# Editing a nanobody against ClpS

The site on ClpS posed a mixed chemical problem. Greasy side chains on its strands lay beside loops bearing acidic and aromatic groups, with further charges around the rim. A binder had to cover the nonpolar surface without stranding nearby polar groups, which give up water when an interface closes over them.

The target was the ATP-dependent Clp protease adapter protein ClpS from Hyphomicrobiales, and the binder was a 113-residue nanobody. All structures and outcomes here were computed, and none was tested experimentally. Residues are numbered sequentially along each chain, without an antibody numbering scheme.

Target sequence: MVGETMADKTIVKPDTTTKTKTAPKTKRPPLYKVILLNDDYTPREFVVLVLKAVFRMGEETANRVMMTAHRRGACVIAVYTRDVAETKAKEATELGKSKGYPLFFTTEPEE

Starting nanobody: DVQLVESGGGLVQPGGSLRLSCAASESISGIRNLAWYRQGPGEQRELVAVIIRDGRGYYADSVKGRFTISRDNAKNMVYLLMSNLRPEDTAVYYCNRLYKPPWGQGTQVTVSS

A model of the two together, with the target as the first chain:
Amino acid sequence: MVGETMADKTIVKPDTTTKTKTAPKTKRPPLYKVILLNDDYTPREFVVLVLKAVFRMGEETANRVMMTAHRRGACVIAVYTRDVAETKAKEATELGKSKGYPLFFTTEPEE
Amino acid sequence: DVQLVESGGGLVQPGGSLRLSCAASESISGIRNLAWYRQGPGEQRELVAVIIRDGRGYYADSVKGRFTISRDNAKNMVYLLMSNLRPEDTAVYYCNRLYKPPWGQGTQVTVSS
Repeated sequence: MVGETMADKTIVKPDTTTKTKTAPKTKRPPLYKVILLNDDYTPREFVVLVLKAVFRMGEETANRVMMTAHRRGACVIAVYTRDVAETKAKEATELGKSKGYPLFFTTEPEE
Repeated sequence: DVQLVESGGGLVQPGGSLRLSCAASESISGIRNLAWYRQGPGEQRELVAVIIRDGRGYYADSVKGRFTISRDNAKNMVYLLMSNLRPEDTAVYYCNRLYKPPWGQGTQVTVSS
């Protein structure tokens, strides 16, 4: 019969861990988006060069990404684990900074 | 040219909060990116936060989780809400659309006990 009165804080239900629970299968490492932010100062060809060099994009893809950032203000360009995303975003931003450009890449969690 | 005028700076204790305001001389509804920068004593100007046209904010690592950028297109305003301020946040803060001269006067934020 279904006379369980433990439905408030104590659950008397089939344990969700009865099958296939592999410990610790909690989760994969969180992924992070790398985001290119538009500016109207950095030359477009330099943005394309950075996308190709740091993110290994082909020319056509790099141009589409650059133009998307131009139109929308920002473009998600890649997804990596946190350490990789932060390293690549920093590398790309520093490359722009070394040429005096305000080129900016940042990261945020993918959800 | 759009003029951007910063205000709202002041002296605050560590852990405190401030809201900076940036008043635009023209409509900002069509502007793709608006940003806050800061320049500490003897340092280069650095990006703090950017808000894009659709209202999403992006932040430098040093301020993520503590600062919030927002825009009010109806009032032609950009804001930077700064929480849990630290001494290293002491700087002149600038609002700018494209990291392009000329810069405004900025607004001084001083975080000191």

In the starting model, the nanobody's CDR2 lay against the target's strands, CDR1 reached the target's Asp40, His70 and Gly73, and CDR3 met loop residues including the target's Asp39 and Pro102. Each mutant was made from the running best, initially this design, and compared with it.

## Y99N

Y99N, in CDR3, left predicted affinity about the same. Asn99 rested against the target's Pro102 as Tyr99 had, and the binder's Lys100 picked up a contact with the target's Tyr41. The aromatic ring seemed dispensable here, but the edit was not kept.

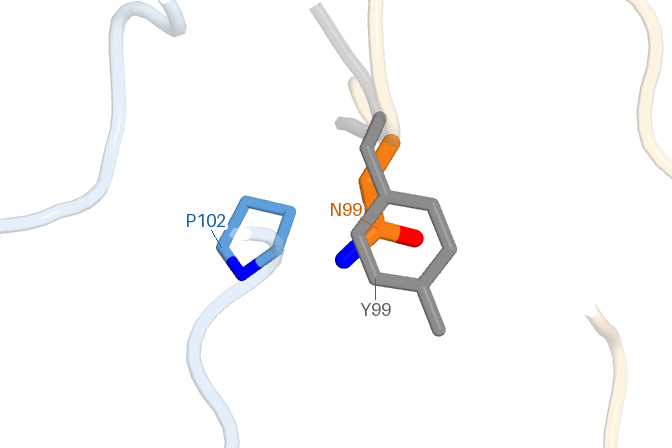
Y99N beside the target's Pro102, with the old side chain in gray, the new one in orange and target residues in blue. Here and below, any dashes link polar atoms that lie close in one sampled model; only those that persist from model to model count as bonds in the text.

## K100P

With K100P, in CDR3, the nanobody was predicted to bind better. Lys100 had made no lasting contact, whereas Pro100 lay against the target's Tyr41. Proline rings stack well on aromatic faces and restrict the backbone, and either effect may have helped. This mutant became the running best.

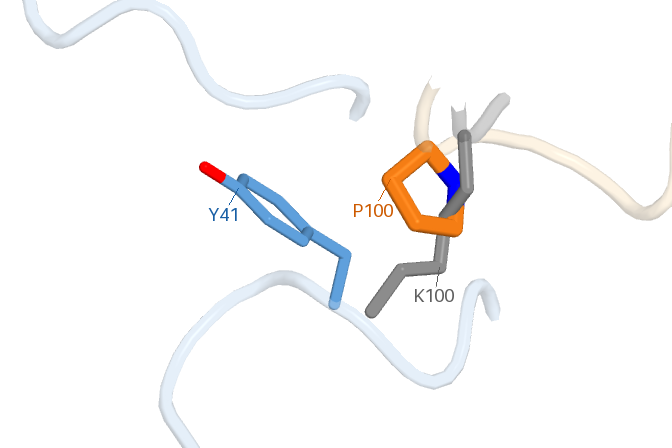
K100P and the target's Tyr41.

## Y58H

Predicted affinity fell sharply with Y58H, in CDR2. Tyr58 had covered a largely nonpolar patch formed by the target's Ile35, Leu37, Ala74 and Thr106. The mutant could not be placed reliably on the target. Histidine is aromatic, but its smaller, more polar ring was probably a poor cover for that patch.

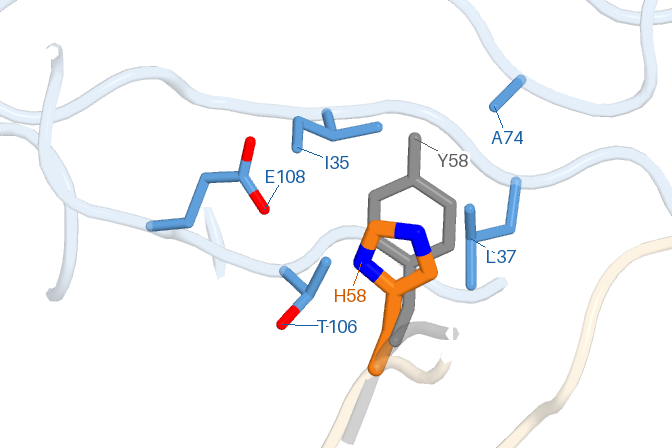
Y58H with the target's Ile35, Leu37, Ala74, Thr106 and Glu108.

## N33Y and Y99W

The mutant combining N33Y in CDR1 with Y99W in CDR3 was expected to be a much weaker binder. The binder's Asn33 had hydrogen-bonded to the backbone of the target's Asn38 and Gly73, while Tyr99 touched the target's Tyr41 and Pro102. No dependable binding mode emerged. Replacing a small backbone-binding amide with a bulky ring was a plausible cause, although the tryptophan could also have contributed.

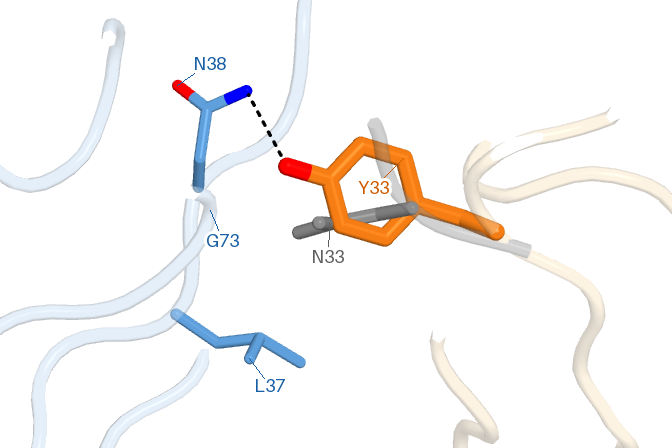
N33Y near the target's Leu37, Asn38 and Gly73.

## Y58G

Y58G lowered predicted affinity. Glycine left no side chain to cover the target's Ile35, Leu37, Ala74 and Thr106, and the mutant's placement was uncertain. The loss was smaller than with histidine, a difference the contacts did not explain.

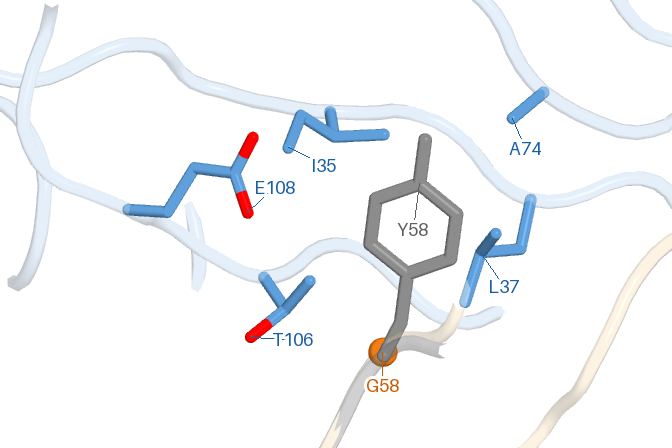
Y58G laid onto the earlier design's pose, with the target's Ile35, Leu37, Ala74, Thr106 and Glu108.

## I52S

The CDR2 mutant I52S was predicted to bind worse. Ile52 had sat against the target's Gly73 and Ala74, but Ser52 held no consistent contact. The binder's Arg32, Asn33 and Pro100 also lost packing, although its Val50 gained the target's Phe104. Serine was probably too small to span the gap to this loop.

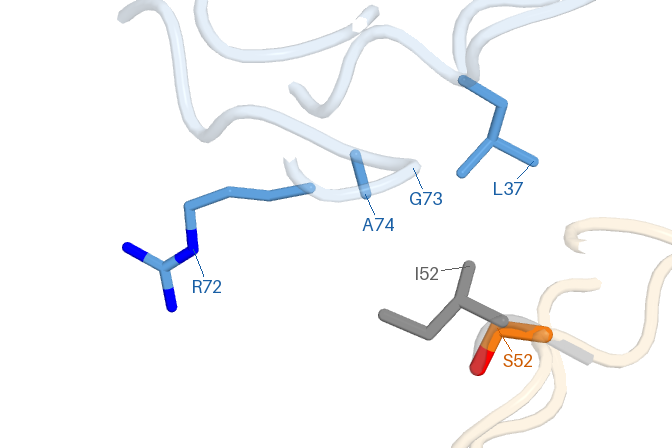
I52S facing the target's Leu37, Arg72, Gly73 and Ala74.

## Y58I

Predicted affinity was far lower with Y58I. The tyrosine's fit over the target's Ile35, Leu37, Ala74 and Thr106 gave way to an uncertain arrangement of the chains. Hydrophobicity alone seemed insufficient, perhaps because a short, branched side chain could not spread across the patch like a flat ring.

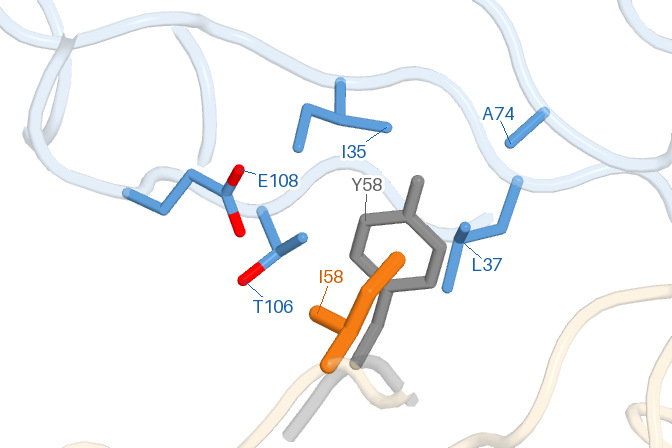
Y58I with the target's Ile35, Leu37, Ala74, Thr106 and Glu108.

## Y58D

Y58D was expected to make a far weaker binder, and it yielded no trustworthy complex. In the tyrosine's place, aspartate would have put a short, charged group over the target's Ile35 and Leu37, which probably could not repay the cost of stripping its water.

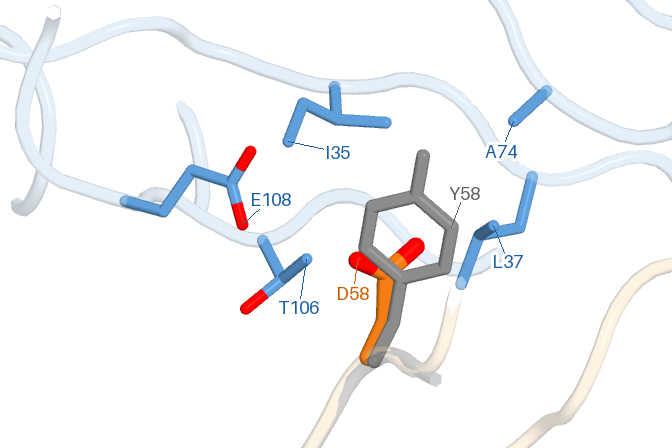
Y58D laid onto the earlier design's pose, with the target's Ile35, Leu37, Ala74, Thr106 and Glu108.

## Y99G

Predicted affinity was essentially unchanged by Y99G. Tyr99 had touched the target's Tyr41 and Pro102, whereas Gly99 only grazed Tyr41. The binder's Leu98 gained a hydrogen bond between its backbone and that of the target's Asp40, which may have compensated. As with asparagine, losing the ring cost little, and the running best stayed as it was.

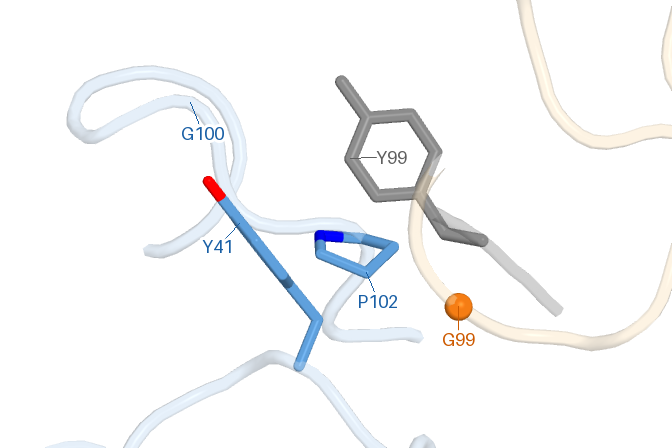
Y99G near the target's Tyr41, Gly100 and Pro102.

## Y58R

With Y58R, predicted affinity decreased steeply. The tyrosine's contacts with the target's Ile35, Leu37, Ala74 and Thr106 were replaced by no well-defined interface. Arginine offers length and a flat tip, and the target's Glu108 lay nearby, but a flexible, charged side chain apparently could not stand in for a rigid ring on this nonpolar surface.

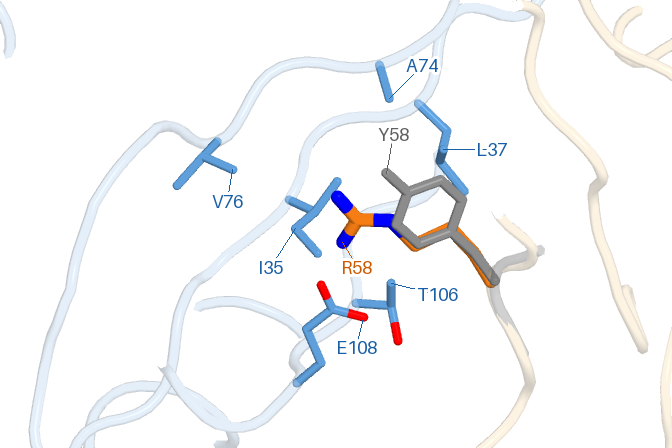
Y58R laid onto the earlier design's pose, with the target's Ile35, Leu37, Ala74, Val76, Thr106 and Glu108.

## L98M

L98M, in CDR3, produced a large rise in predicted affinity. Leu98 had touched the target's Asp39, and Met98 kept that contact while also reaching the target's Pro102. A longer, unbranched side chain probably fitted better between these loops.

Elsewhere, the binder's Val50 gained the target's Phe104, its Tyr58 gained the target's Glu108, and its Arg32 exchanged packing on the target's His70 for a hydrogen bond. The binder's Asn33 and Ile52 lost some packing. L98M joined K100P in the running best.

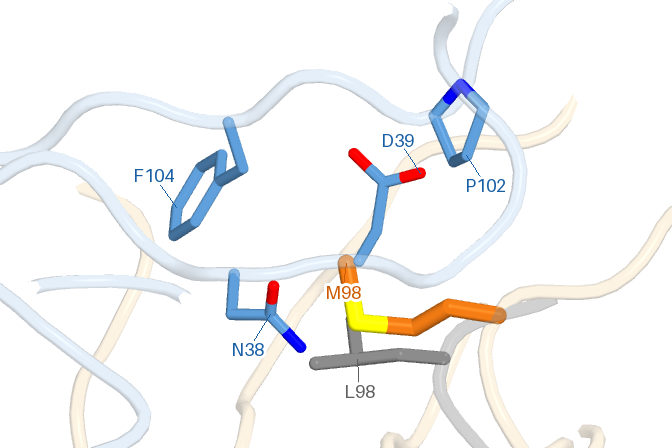
L98M among the target's Asn38, Asp39, Pro102 and Phe104.

## I52T and P101G

Together, I52T in CDR2 and P101G in CDR3 were expected to give a stronger binder. Thr52 touched the target's Gly73 as Ile52 had, perhaps because threonine, unlike serine, retains a methyl group on a branched side chain. Neither proline nor glycine at binder position 101 held a regular contact, while the binder's framework Gln44 gained one with the target's Lys97. Glycine may have let CDR3 settle differently, but neither edit was tried alone, so the credit could not be divided. Both were carried forward.

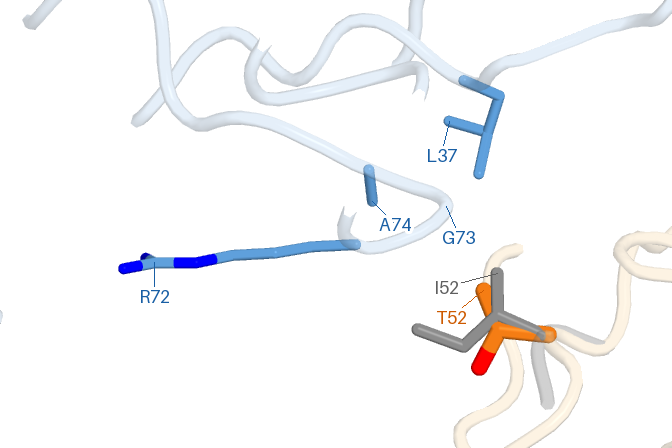
I52T facing the target's Leu37, Arg72, Gly73 and Ala74.

## V50L

The nanobody was predicted to bind much worse with V50L, in CDR2. Val50 had touched both Leu37 and Phe104 of the target, but Leu50 kept only Leu37. The binder's Lys64 also lost a hydrogen bond to the target's Thr106. Both side chains are hydrophobic, so shape was the likely problem: the longer leucine may have disturbed a close fit against the strands.

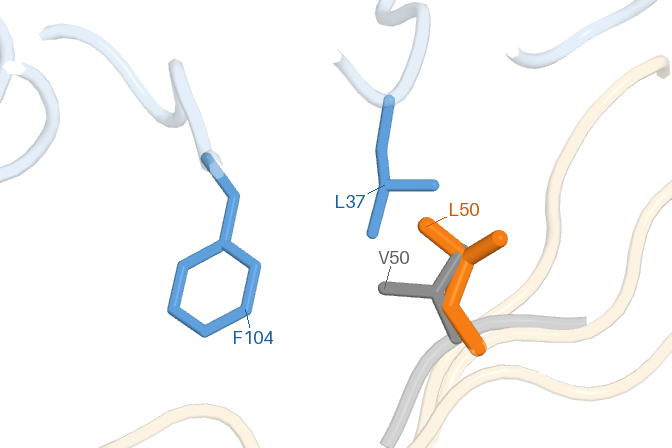
V50L with the target's Leu37 and Phe104.

## Y99R and P100R

Pairing Y99R with P100R in CDR3 made predicted affinity fall a long way. Both original residues had rested on the target's Tyr41. Arg100 still did, but Arg99 only brushed the target's Asp40 and Tyr41. The binder's Arg45 lost a backbone hydrogen bond to the target's Lys97, and new contacts from the binder's Arg32, Asn33 and Met98 evidently did not compensate. Neither arginine formed a salt bridge with the acidic loop, and this mutant alone could not show which was responsible.

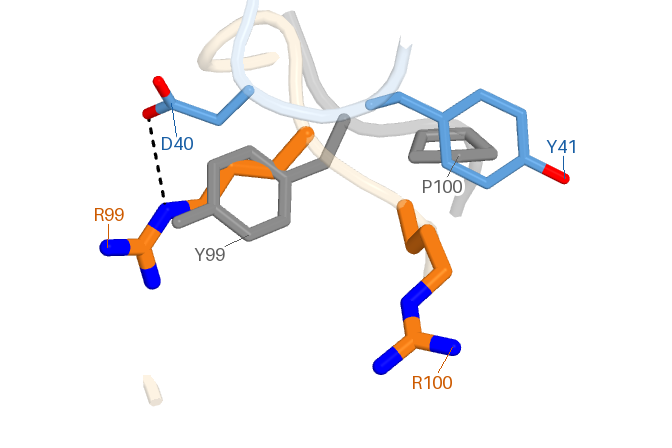
Y99R and P100R near the target's Asp40 and Tyr41, with the old binder laid onto the new pose.

## R56Y

Predicted affinity decreased with R56Y, in CDR2. Arg56 had formed a salt bridge with the target's Glu108, while also lying close to the like charge of the target's Lys33. Tyr56 made only glancing contact with Glu108. The salt bridge was apparently worth more than relief from that repulsion.

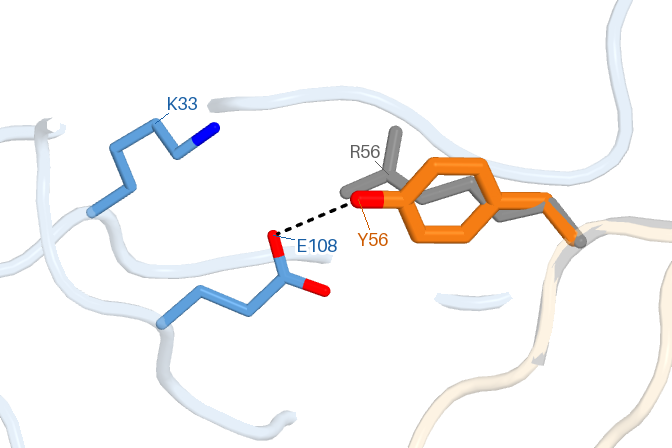
R56Y with the target's Lys33 and Glu108.

## P100R

P100R alone was expected to be a far weaker binder. Where Pro100 had lain on the target's Tyr41, Arg100 instead pressed against the target's Asp40 and formed a salt bridge with it. The binder's Asn33 and Tyr99 gained packing, but its Gln44 and Arg45 lost the target's Lys97, and its Val50 lost the target's Phe104.

This edit could therefore account for the double arginine mutant's decline. Arg100 fared poorly whether or not it touched Tyr41, which suggested that proline's compact shape or its hold on the backbone mattered more than a new charge pair.

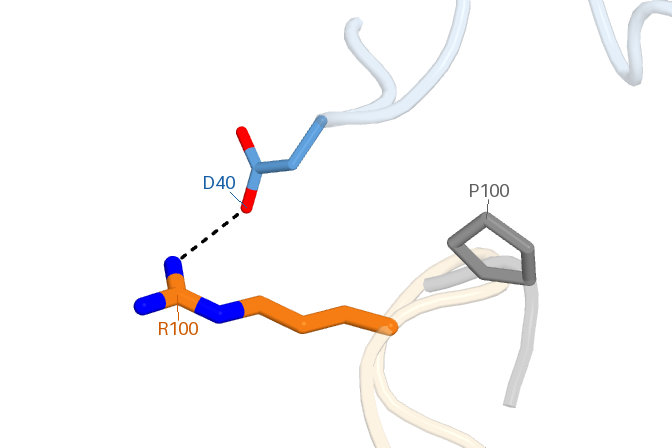
P100R and the target's Asp40, with the old binder laid onto the new pose.

## M98Y

Predicted affinity was much lower with M98Y. Met98 had bridged the target's Asp39 and Pro102, whereas Tyr98 found no stable partner. The binder's CDR1 gained packing around the target's Arg72 and Gly73, but its Gln44 and Arg45 lost the target's Lys97, and its Tyr58 lost the target's Glu108. The broad, rigid ring probably could not enter the space that methionine had threaded.

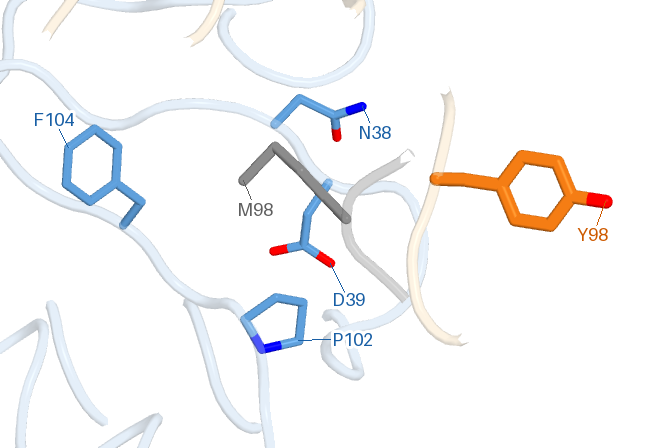
M98Y among the target's Asn38, Asp39, Pro102 and Phe104.

## G57Y

The CDR2 mutant G57Y was predicted to bind far worse. Gly57 had only skimmed the target's Glu108, yet with tyrosine there the complex could not be modelled with confidence. The contacts did not explain this. Glycine may have allowed a backbone shape that positioned the binder's neighboring Arg56 and Tyr58.

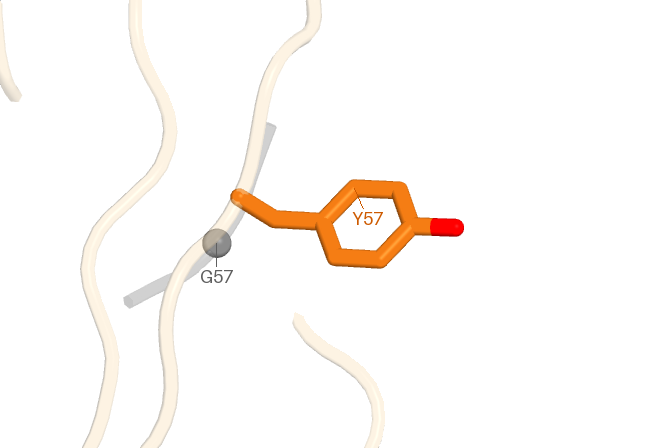
G57Y, with no target residue close enough to be drawn.

## The resulting design

The best design overall carried I52T, L98M, K100P and P101G. Its predicted affinity was far higher than that of the starting nanobody, and its interface was modelled with confidence.

Final nanobody: DVQLVESGGGLVQPGGSLRLSCAASESISGIRNLAWYRQGPGEQRELVAVITRDGRGYYADSVKGRFTISRDNAKNMVYLLMSNLRPEDTAVYYCNRMYPGPWGQGTQVTVSS

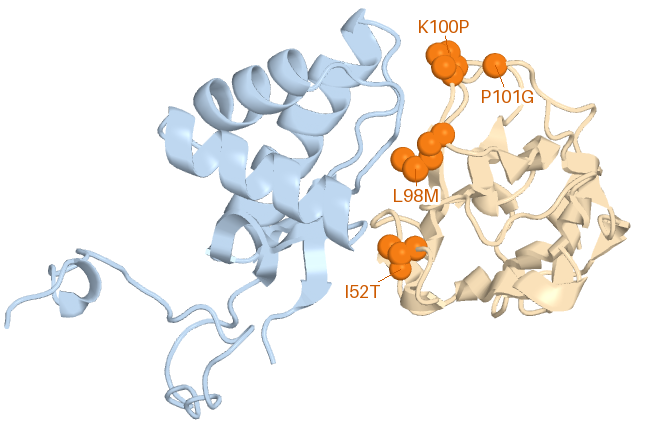
The whole final complex, with the target in pale blue, the binder in pale orange and side chains that differ from the start as orange spheres.

## What the predictions favored

On the target's strands, the predictions favored tyrosine at binder position 58, spread over the target's Ile35, Leu37, Ala74 and Thr106. Every replacement tried there was predicted to bind worse. Beside it, they favored a compact valine at 50 against the target's Leu37 and Phe104, glycine at 57, and arginine at 56 to pair with the target's Glu108. At binder position 52, branched isoleucine or threonine reached the target's Gly73, whereas serine fell short.

Against the target's loops, they favored a slender methionine at binder position 98 between the target's Asp39 and Pro102, and proline at 100 on the target's Tyr41. Binder position 99 tolerated smaller residues. The binder's Arg32, Asn33 and Lys64 supplied polar contacts throughout the final interface's edges, though none was changed alone.

The changes to avoid were added bulk at binder positions 50, 57 and 98, loss of the tyrosine at 58, and arginine at 100, even when it formed a salt bridge.